The target is an HTH araC/xylS-type domain-containing protein from Paenibacillus, possibly just one domain of it.

Target sequence: MPASASELAGRLAASIEALVLHAGEADADAAKRGIEQLAQRLGYTAAHCSRVFQSAYGMSPRQYLSMVKLRQAKLLLMDSELSVEQVAVRLGYHDVSQFSKQFKRWTNLSPSAYRQLSF

Starting minibinder: MRLSPAGLERRLRRDLRQGMARFNAMMAAQGIDVQAVARRTPVDEDAEDDWSDNPELNRIFKALLNFLPV

Predicted complex (target, then binder):
Amino acid sequence: MPASASELAGRLAASIEALVLHAGEADADAAKRGIEQLAQRLGYTAAHCSRVFQSAYGMSPRQYLSMVKLRQAKLLLMDSELSVEQVAVRLGYHDVSQFSKQFKRWTNLSPSAYRQLSF
Amino acid sequence: MRLSPAGLERRLRRDLRQGMARFNAMMAAQGIDVQAVARRTPVDEDAEDDWSDNPELNRIFKALLNFLPV
């Protein structure tokens, strides 16, 4: 891959990371919009940027977003003052059942079960 | 240790990169080149969730998620 392709993948990863850390609406559509905006600024198609990212990181941009969300979910679940519902809202889910289904798909544990094992 | 917001982002990126590198090395030792699988997998930008049409890539991704610490 050319040096600019590696730099592109890094910039996409940083954009996704920022979405999760700063914007409590880090859904899959937000990652797609961020990729589209960066691609347009640099003169690439979104498809090209996603291909470059997947080749460099071994996962799609959507999967990377999920990985960053999972890390943040685990950290938030360690805070005993936050309910599972509050964790879901902080991560941009509309309701706790959507968050719980996704978290269980990622970890094979419900958020409540995960919290209990973190002690 | 307390970090600024930018410092937290840099810590996250470093920790994820280190974990992914260790994971990729483990997979390579088992004969699986994660990035080669990803390169040959078509990208579907309209997918509605966090998995691809390639079941192998999805299994690798879930294994990675279970490999990484907090």

Every structure and binding effect described here was predicted by computation, and none was measured.

We began with L65K, in the binder's third helix, where the leucine lay against the target's M67, L70 and W106. The swap was predicted to destabilize the complex severely. No reliable binding pose emerged, probably because a charged lysine is costly to bury among nonpolar side chains. The starting design remained the incumbent.

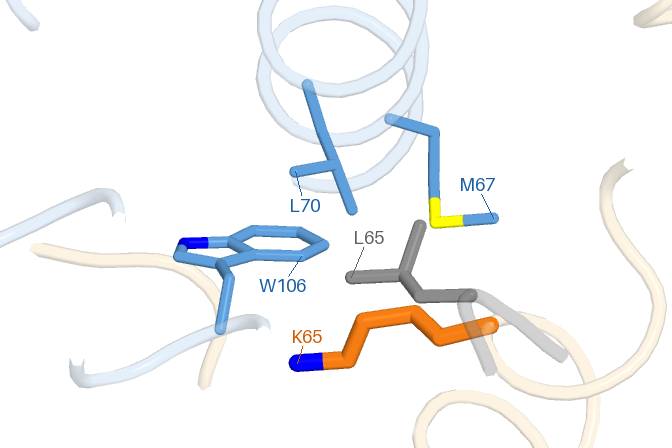
L65K beside target M67, L70 and W106, with the old side chain in gray, the new one in orange and target residues in blue. Dashes in these pictures mark polar contacts in a single prediction; the text follows the consensus of the predictions, so the two can differ.

Next door, L64W replaced a leucine that touched the target's M67. Predicted stability was essentially unchanged. The tryptophan reached target M59 as well, while the binder's first helix gained some contacts and lost others. There seemed to be room for the ring but no net reward, and leucine stayed.

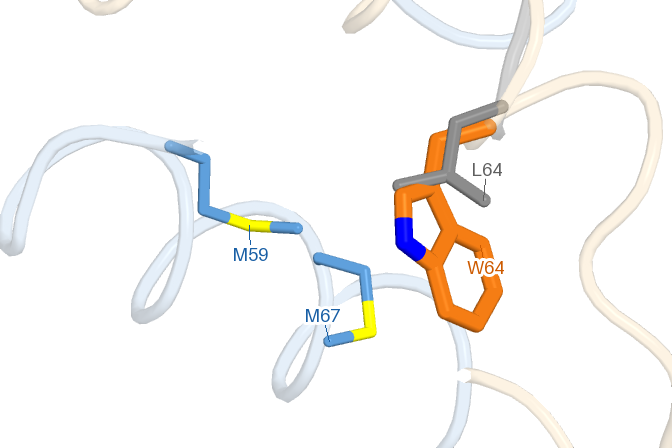
L64W with target M59 and M67.

D15E lengthened a first-helix residue that formed a salt bridge with the target's R71. It made no real difference to the prediction. Glutamate formed the same bridge, suggesting that either acid could serve, and the incumbent stood.

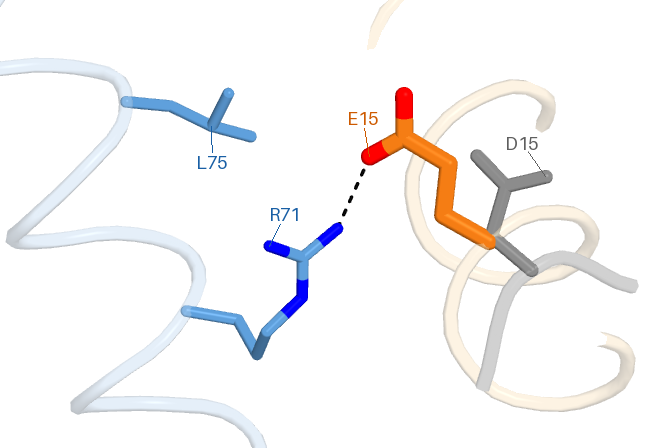
D15E with target R71 and L75.

R39E reversed a charge in the second helix, where the arginine rested against target S55. This too was predicted to be neutral, and was set aside. Glutamate kept the contact, so charge apparently mattered little here.

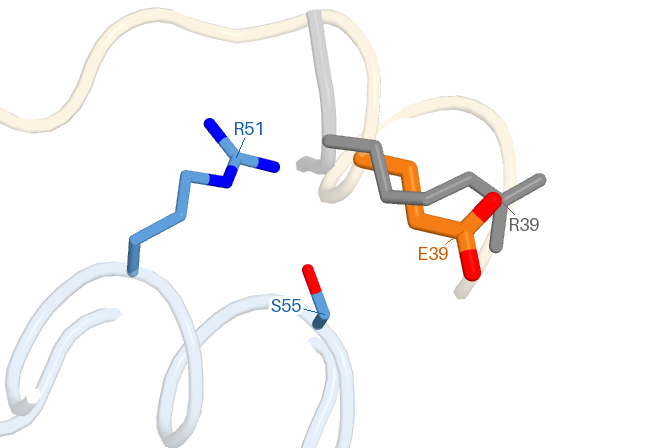
R39E with target R51 and S55.

The next round was L16P/M20V/E45L. In the first helix, L16 touched target M67, and M20 touched Y57 and M67; in the loop, E45 lay along target A46, A47 and S50, hydrogen-bonding to the latter two. The trio was predicted to destabilize the complex and was dropped. The model could not place it with confidence. Proline disrupts helices and leucine cannot make side-chain hydrogen bonds, but the blame could not be assigned to any one swap.

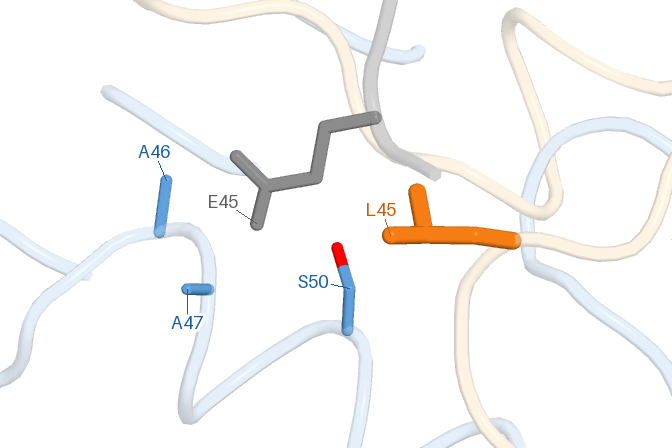
E45L with target A46, A47 and S50, the variant overlaid on the earlier design's pose.

Then came V43I/W51F/L57Q. In the loop, V43 sat against target S50, R51 and Q54, and W51 only grazed R105; in the third helix, L57 brushed target Q54, G58 and Q63. Together the swaps were predicted to stabilize the complex greatly, and this became the incumbent. I43 kept the valine's partners, F51 settled against R105, and Q57 hydrogen-bonded to Q63 and the backbone of G58. Turning marginal contacts into firm ones may explain the gain, though the individual shares were unknown.

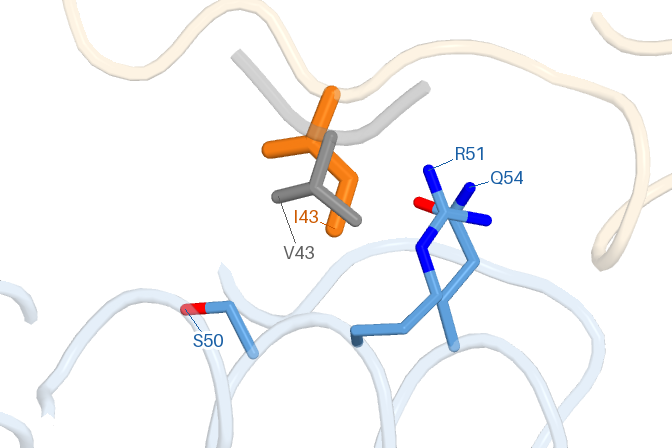
V43I with target S50, R51 and Q54.

D46E altered a loop residue that by now hardly reached the target's K32. Predicted stability held level. The longer acid came no closer to a firm contact, and aspartate stayed.

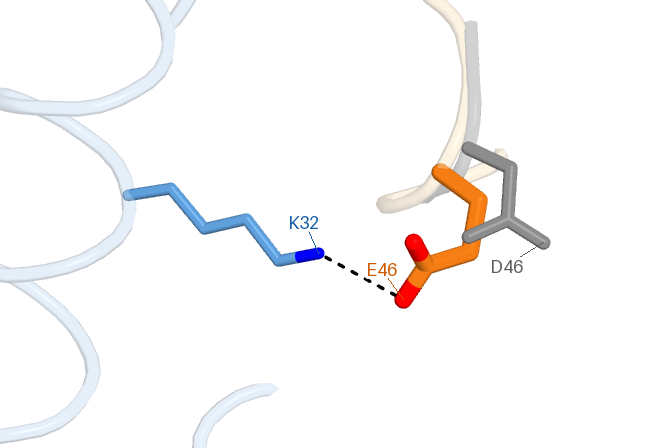
D46E with target K32.

Q57E put an acid in place of the glutamine bonded to target Q63 and the G58 backbone. A large destabilization was predicted, and the swap was rejected. Both hydrogen bonds vanished, leaving only a faint contact with Q63. Glutamate has nearly the same shape but is negative and cannot donate a hydrogen bond, which likely made the difference.

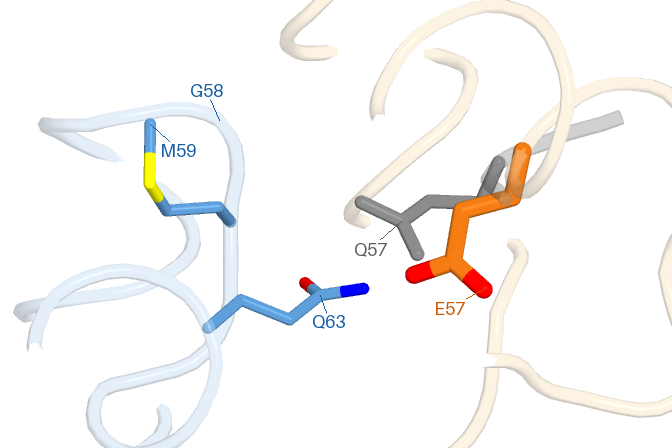
Q57E with target G58, M59 and Q63.

In E9T/R13H/D49E, the binder's E9 touched target A18, L21 and H22, with a hydrogen bond to H22, while R13 and D49 formed salt bridges with target E17 and R105, respectively. The set was predicted to leave stability about where it was, and was not adopted. T9 kept L21 and the H22 bond, H13 hydrogen-bonded to E17, and E49 preserved the bridge. Each had apparently found a workable substitute.

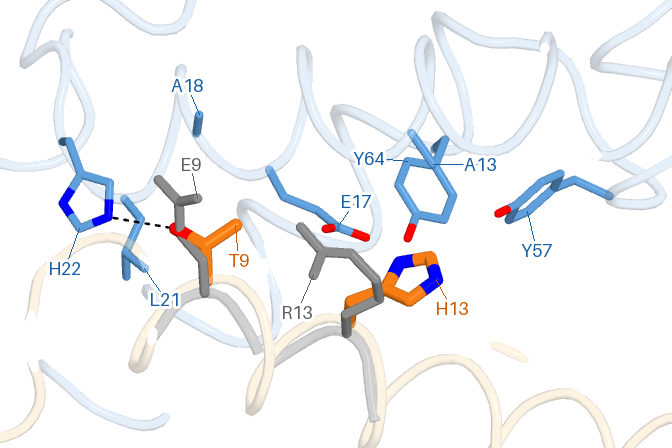
E9T/R13H with nearby target residues, including E17, A18, L21 and H22.

L16V shortened a first-helix side chain that touched target M67 and R71. The prediction scarcely moved. Valine kept M67 and traded R71 for Y64, so a smaller nonpolar residue seemed adequate, though we continued with leucine.

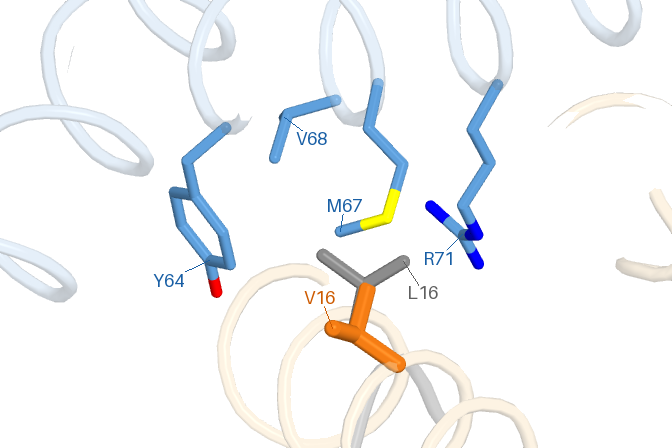
L16V with target Y64, M67, V68 and R71.

V34H changed a second-helix valine lying against the target's G58. Neither stabilization nor destabilization was predicted. Histidine made only glancing contact, and target L75 shifted its contacts from the binder's tail to its first helix. These changes may have offset each other, and the incumbent stood.

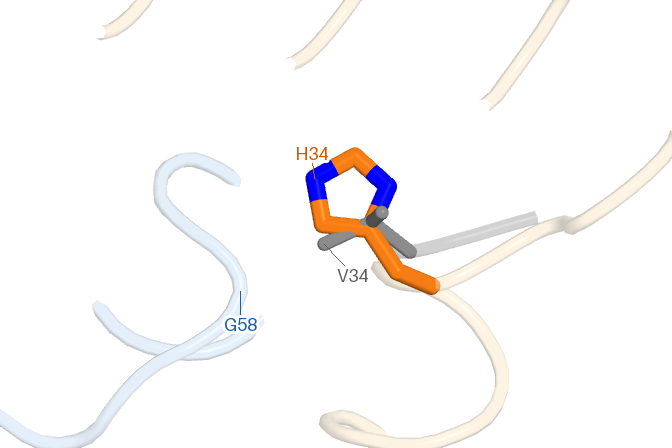
V34H with target G58.

L65F returned to the leucine nestled against target M67, L70 and W106. The swap was predicted to destabilize the complex, and was discarded. Phenylalanine kept those partners and added R71, K74 and T107, while binder M20 lost M67. More contact did not mean a better fit: perhaps the ring crowded a site suited to leucine.

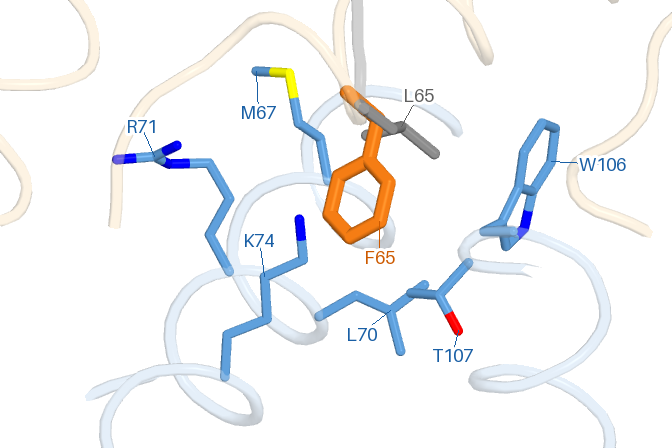
L65F with target M67, L70, R71, K74, W106 and T107.

M20L replaced the first-helix methionine that touched target Y57, M59 and M67. It was predicted to stabilize the complex and joined the incumbent. Leucine kept Y57 and M59, while binder R2 gained a salt bridge to target E81 and binder L8 reached Q72 and L75, although other contacts were lost. The less flexible side chain may have seated the helix better, but the contacts gave no clear explanation.

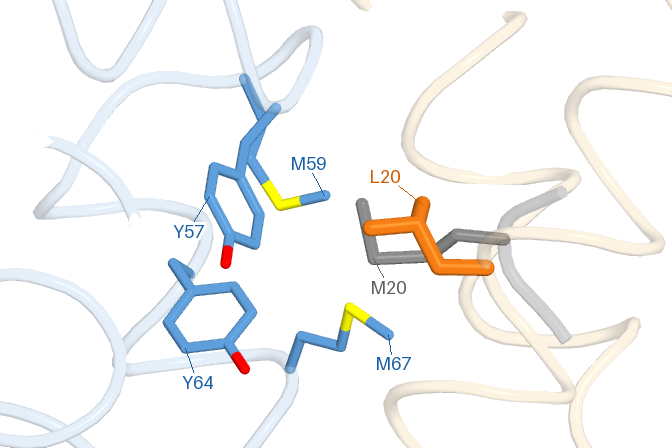
M20L with target Y57, M59, Y64 and M67.

N66G removed a third-helix side chain that hydrogen-bonded to the backbone of target W106. Destabilization was predicted, so asparagine stayed. Glycine made no lasting contact, and the binder's R2 lost its bridge to E81. The missing hydrogen bond may have contributed, as may glycine's tendency to loosen a helix.

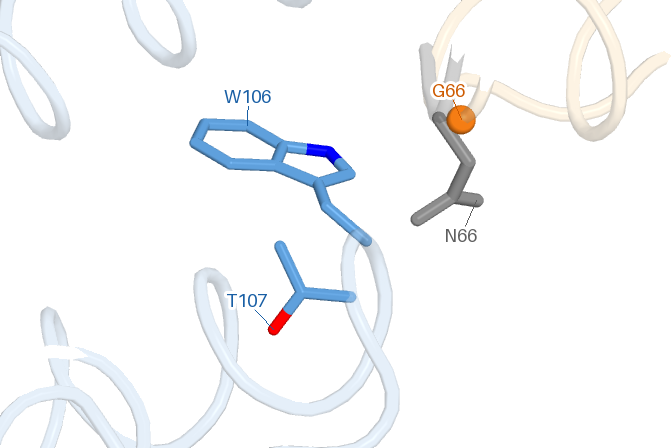
N66G with target W106 and T107.

E48K reversed the charge of a loop residue whose backbone hydrogen-bonded to target R62. The complex was predicted to be about as stable as before, and the incumbent stood. Lysine only skimmed R62, suggesting that neither the bond nor the charge was critical.

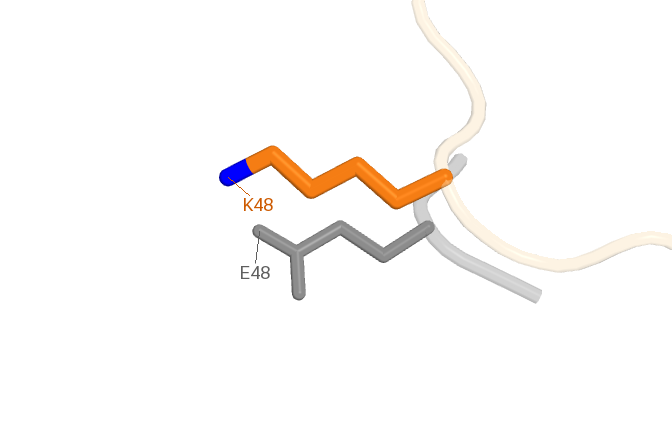
E48K, with no target residue near enough to be drawn.

Next was E9S/F51N/Q57N. The binder's E9 touched target L21, F51 lay against R105, and Q57 hydrogen-bonded to Q63. This combination was predicted to destabilize the complex and was dropped. All the new residues made hydrogen bonds, S9 to E17, N51 to R105 and N57 to Q63, yet the first helix lost contacts with target Q72, L75 and E81. Small polar groups may have been poor compensation for lost packing, though no swap could be singled out.

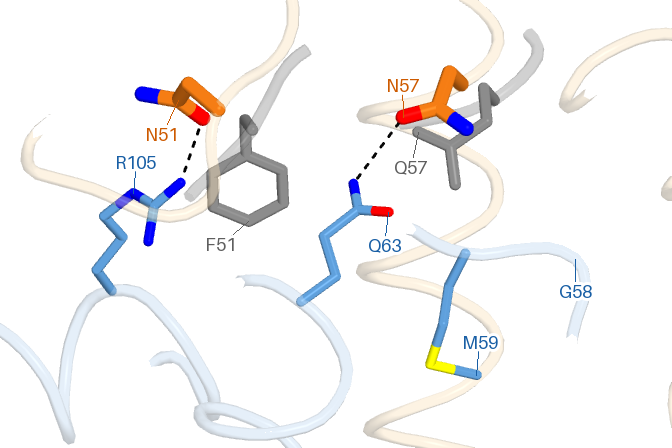
Q57N and F51N with target G58, M59, Q63 and R105.

F61D replaced a third-helix ring that rested against the target's Q63. The predicted destabilization was large, and phenylalanine stayed. Aspartate touched target W106 instead, and binder L12 lost Q72 and L75. A short acid probably could not fill the ring's space, and would be costly to strip of water there.

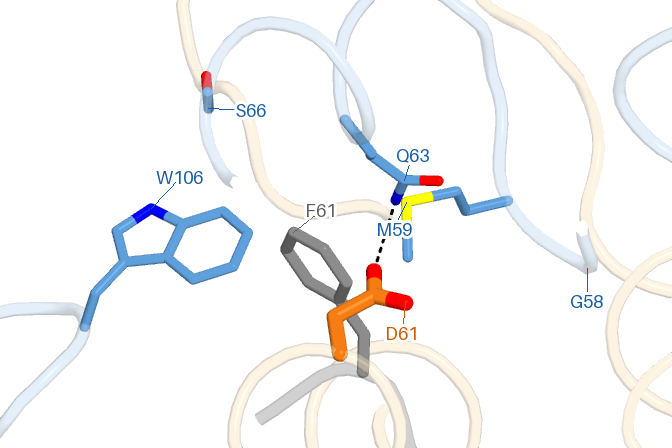
F61D with target G58, M59, Q63, S66 and W106.

D49T removed the loop acid paired with target R105. Stability was predicted to be much the same, and the swap was left behind. Threonine only brushed R62 and R105, and binder K62, L65 and N66 lost hydrogen bonds to the target. The bridge seemed dispensable, as did N66's bond, so the earlier glycine result may have owed more to the helix.

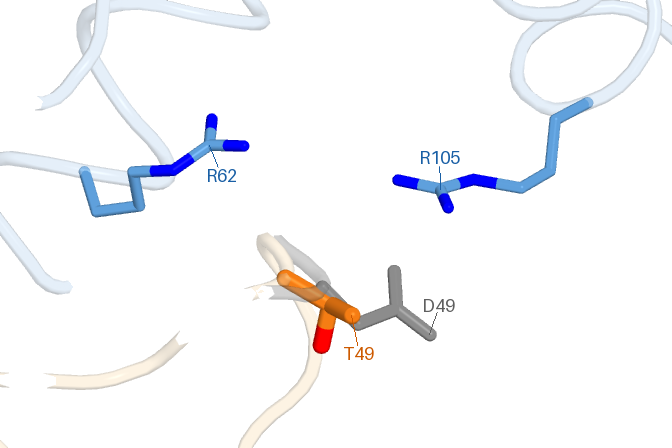
D49T with target R62 and R105.

Q57R replaced the glutamine that hydrogen-bonded to target Q63. This was predicted to stabilize the complex, and it became the incumbent. Arginine bonded to target Q54 instead, the binder's I43 backbone also bonded to Q54, and binder R39 bonded to S55, although R2 and L8 lost contacts. A long, positive hydrogen-bond donor seemed to suit this site, consistent with glutamate's poor showing.

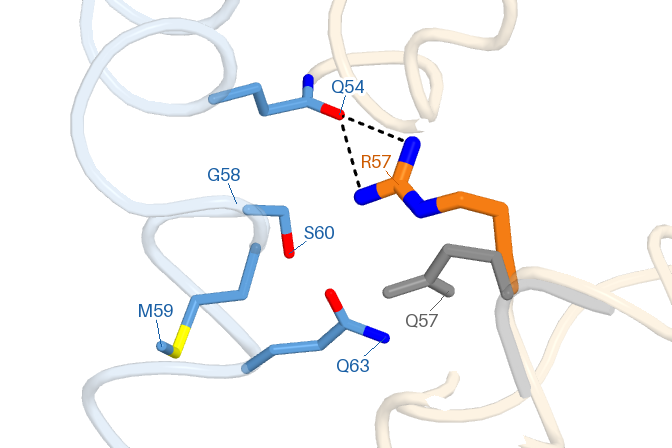
Q57R with target Q54, G58, M59, S60 and Q63.

That design was the best overall. It carried M20L/V43I/W51F/L57R relative to the start, and was predicted to form a far more stable complex, with a confidently modelled interface.

Final minibinder: MRLSPAGLERRLRRDLRQGLARFNAMMAAQGIDVQAVARRTPIDEDAEDDFSDNPERNRIFKALLNFLPV

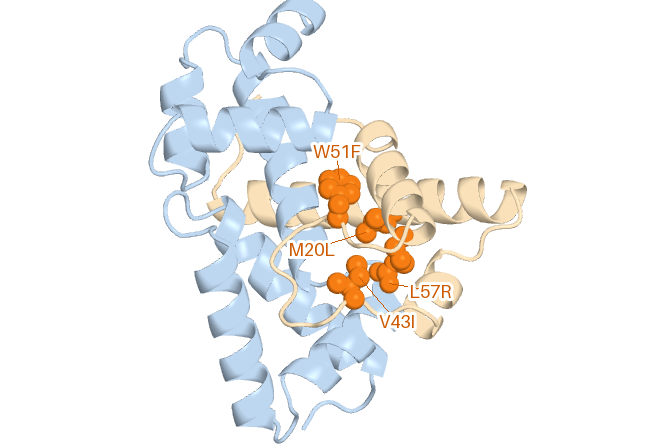
The whole final complex, with the target in pale blue, the binder in pale orange and side chains that differ from the start as orange spheres.

So what did this target want? The predictions favored nonpolar cover around its M67, supplied by binder positions 20, 64 and 65. Leucine was preferred to methionine at 20, and to both lysine and phenylalanine at 65, while 64 tolerated tryptophan. They favored phenylalanine over an acid at binder position 61, against target Q63, and a hydrogen-bond donor at 57, with arginine toward target Q54 the best tried. Isoleucine at 43 and phenylalanine at 51 belonged to the best design but were never tested alone. Binder D50, bonded to target R62, Q63, S66 and W106, looked central but was never varied.

Binder positions 15, 34, 39, 46, 48 and 49 were forgiving of the swaps tried, and 16 accepted valine. The predictions argued against charge or extra bulk at 65, acids at 57 and 61, glycine at 66 and, less certainly, proline within the first helix.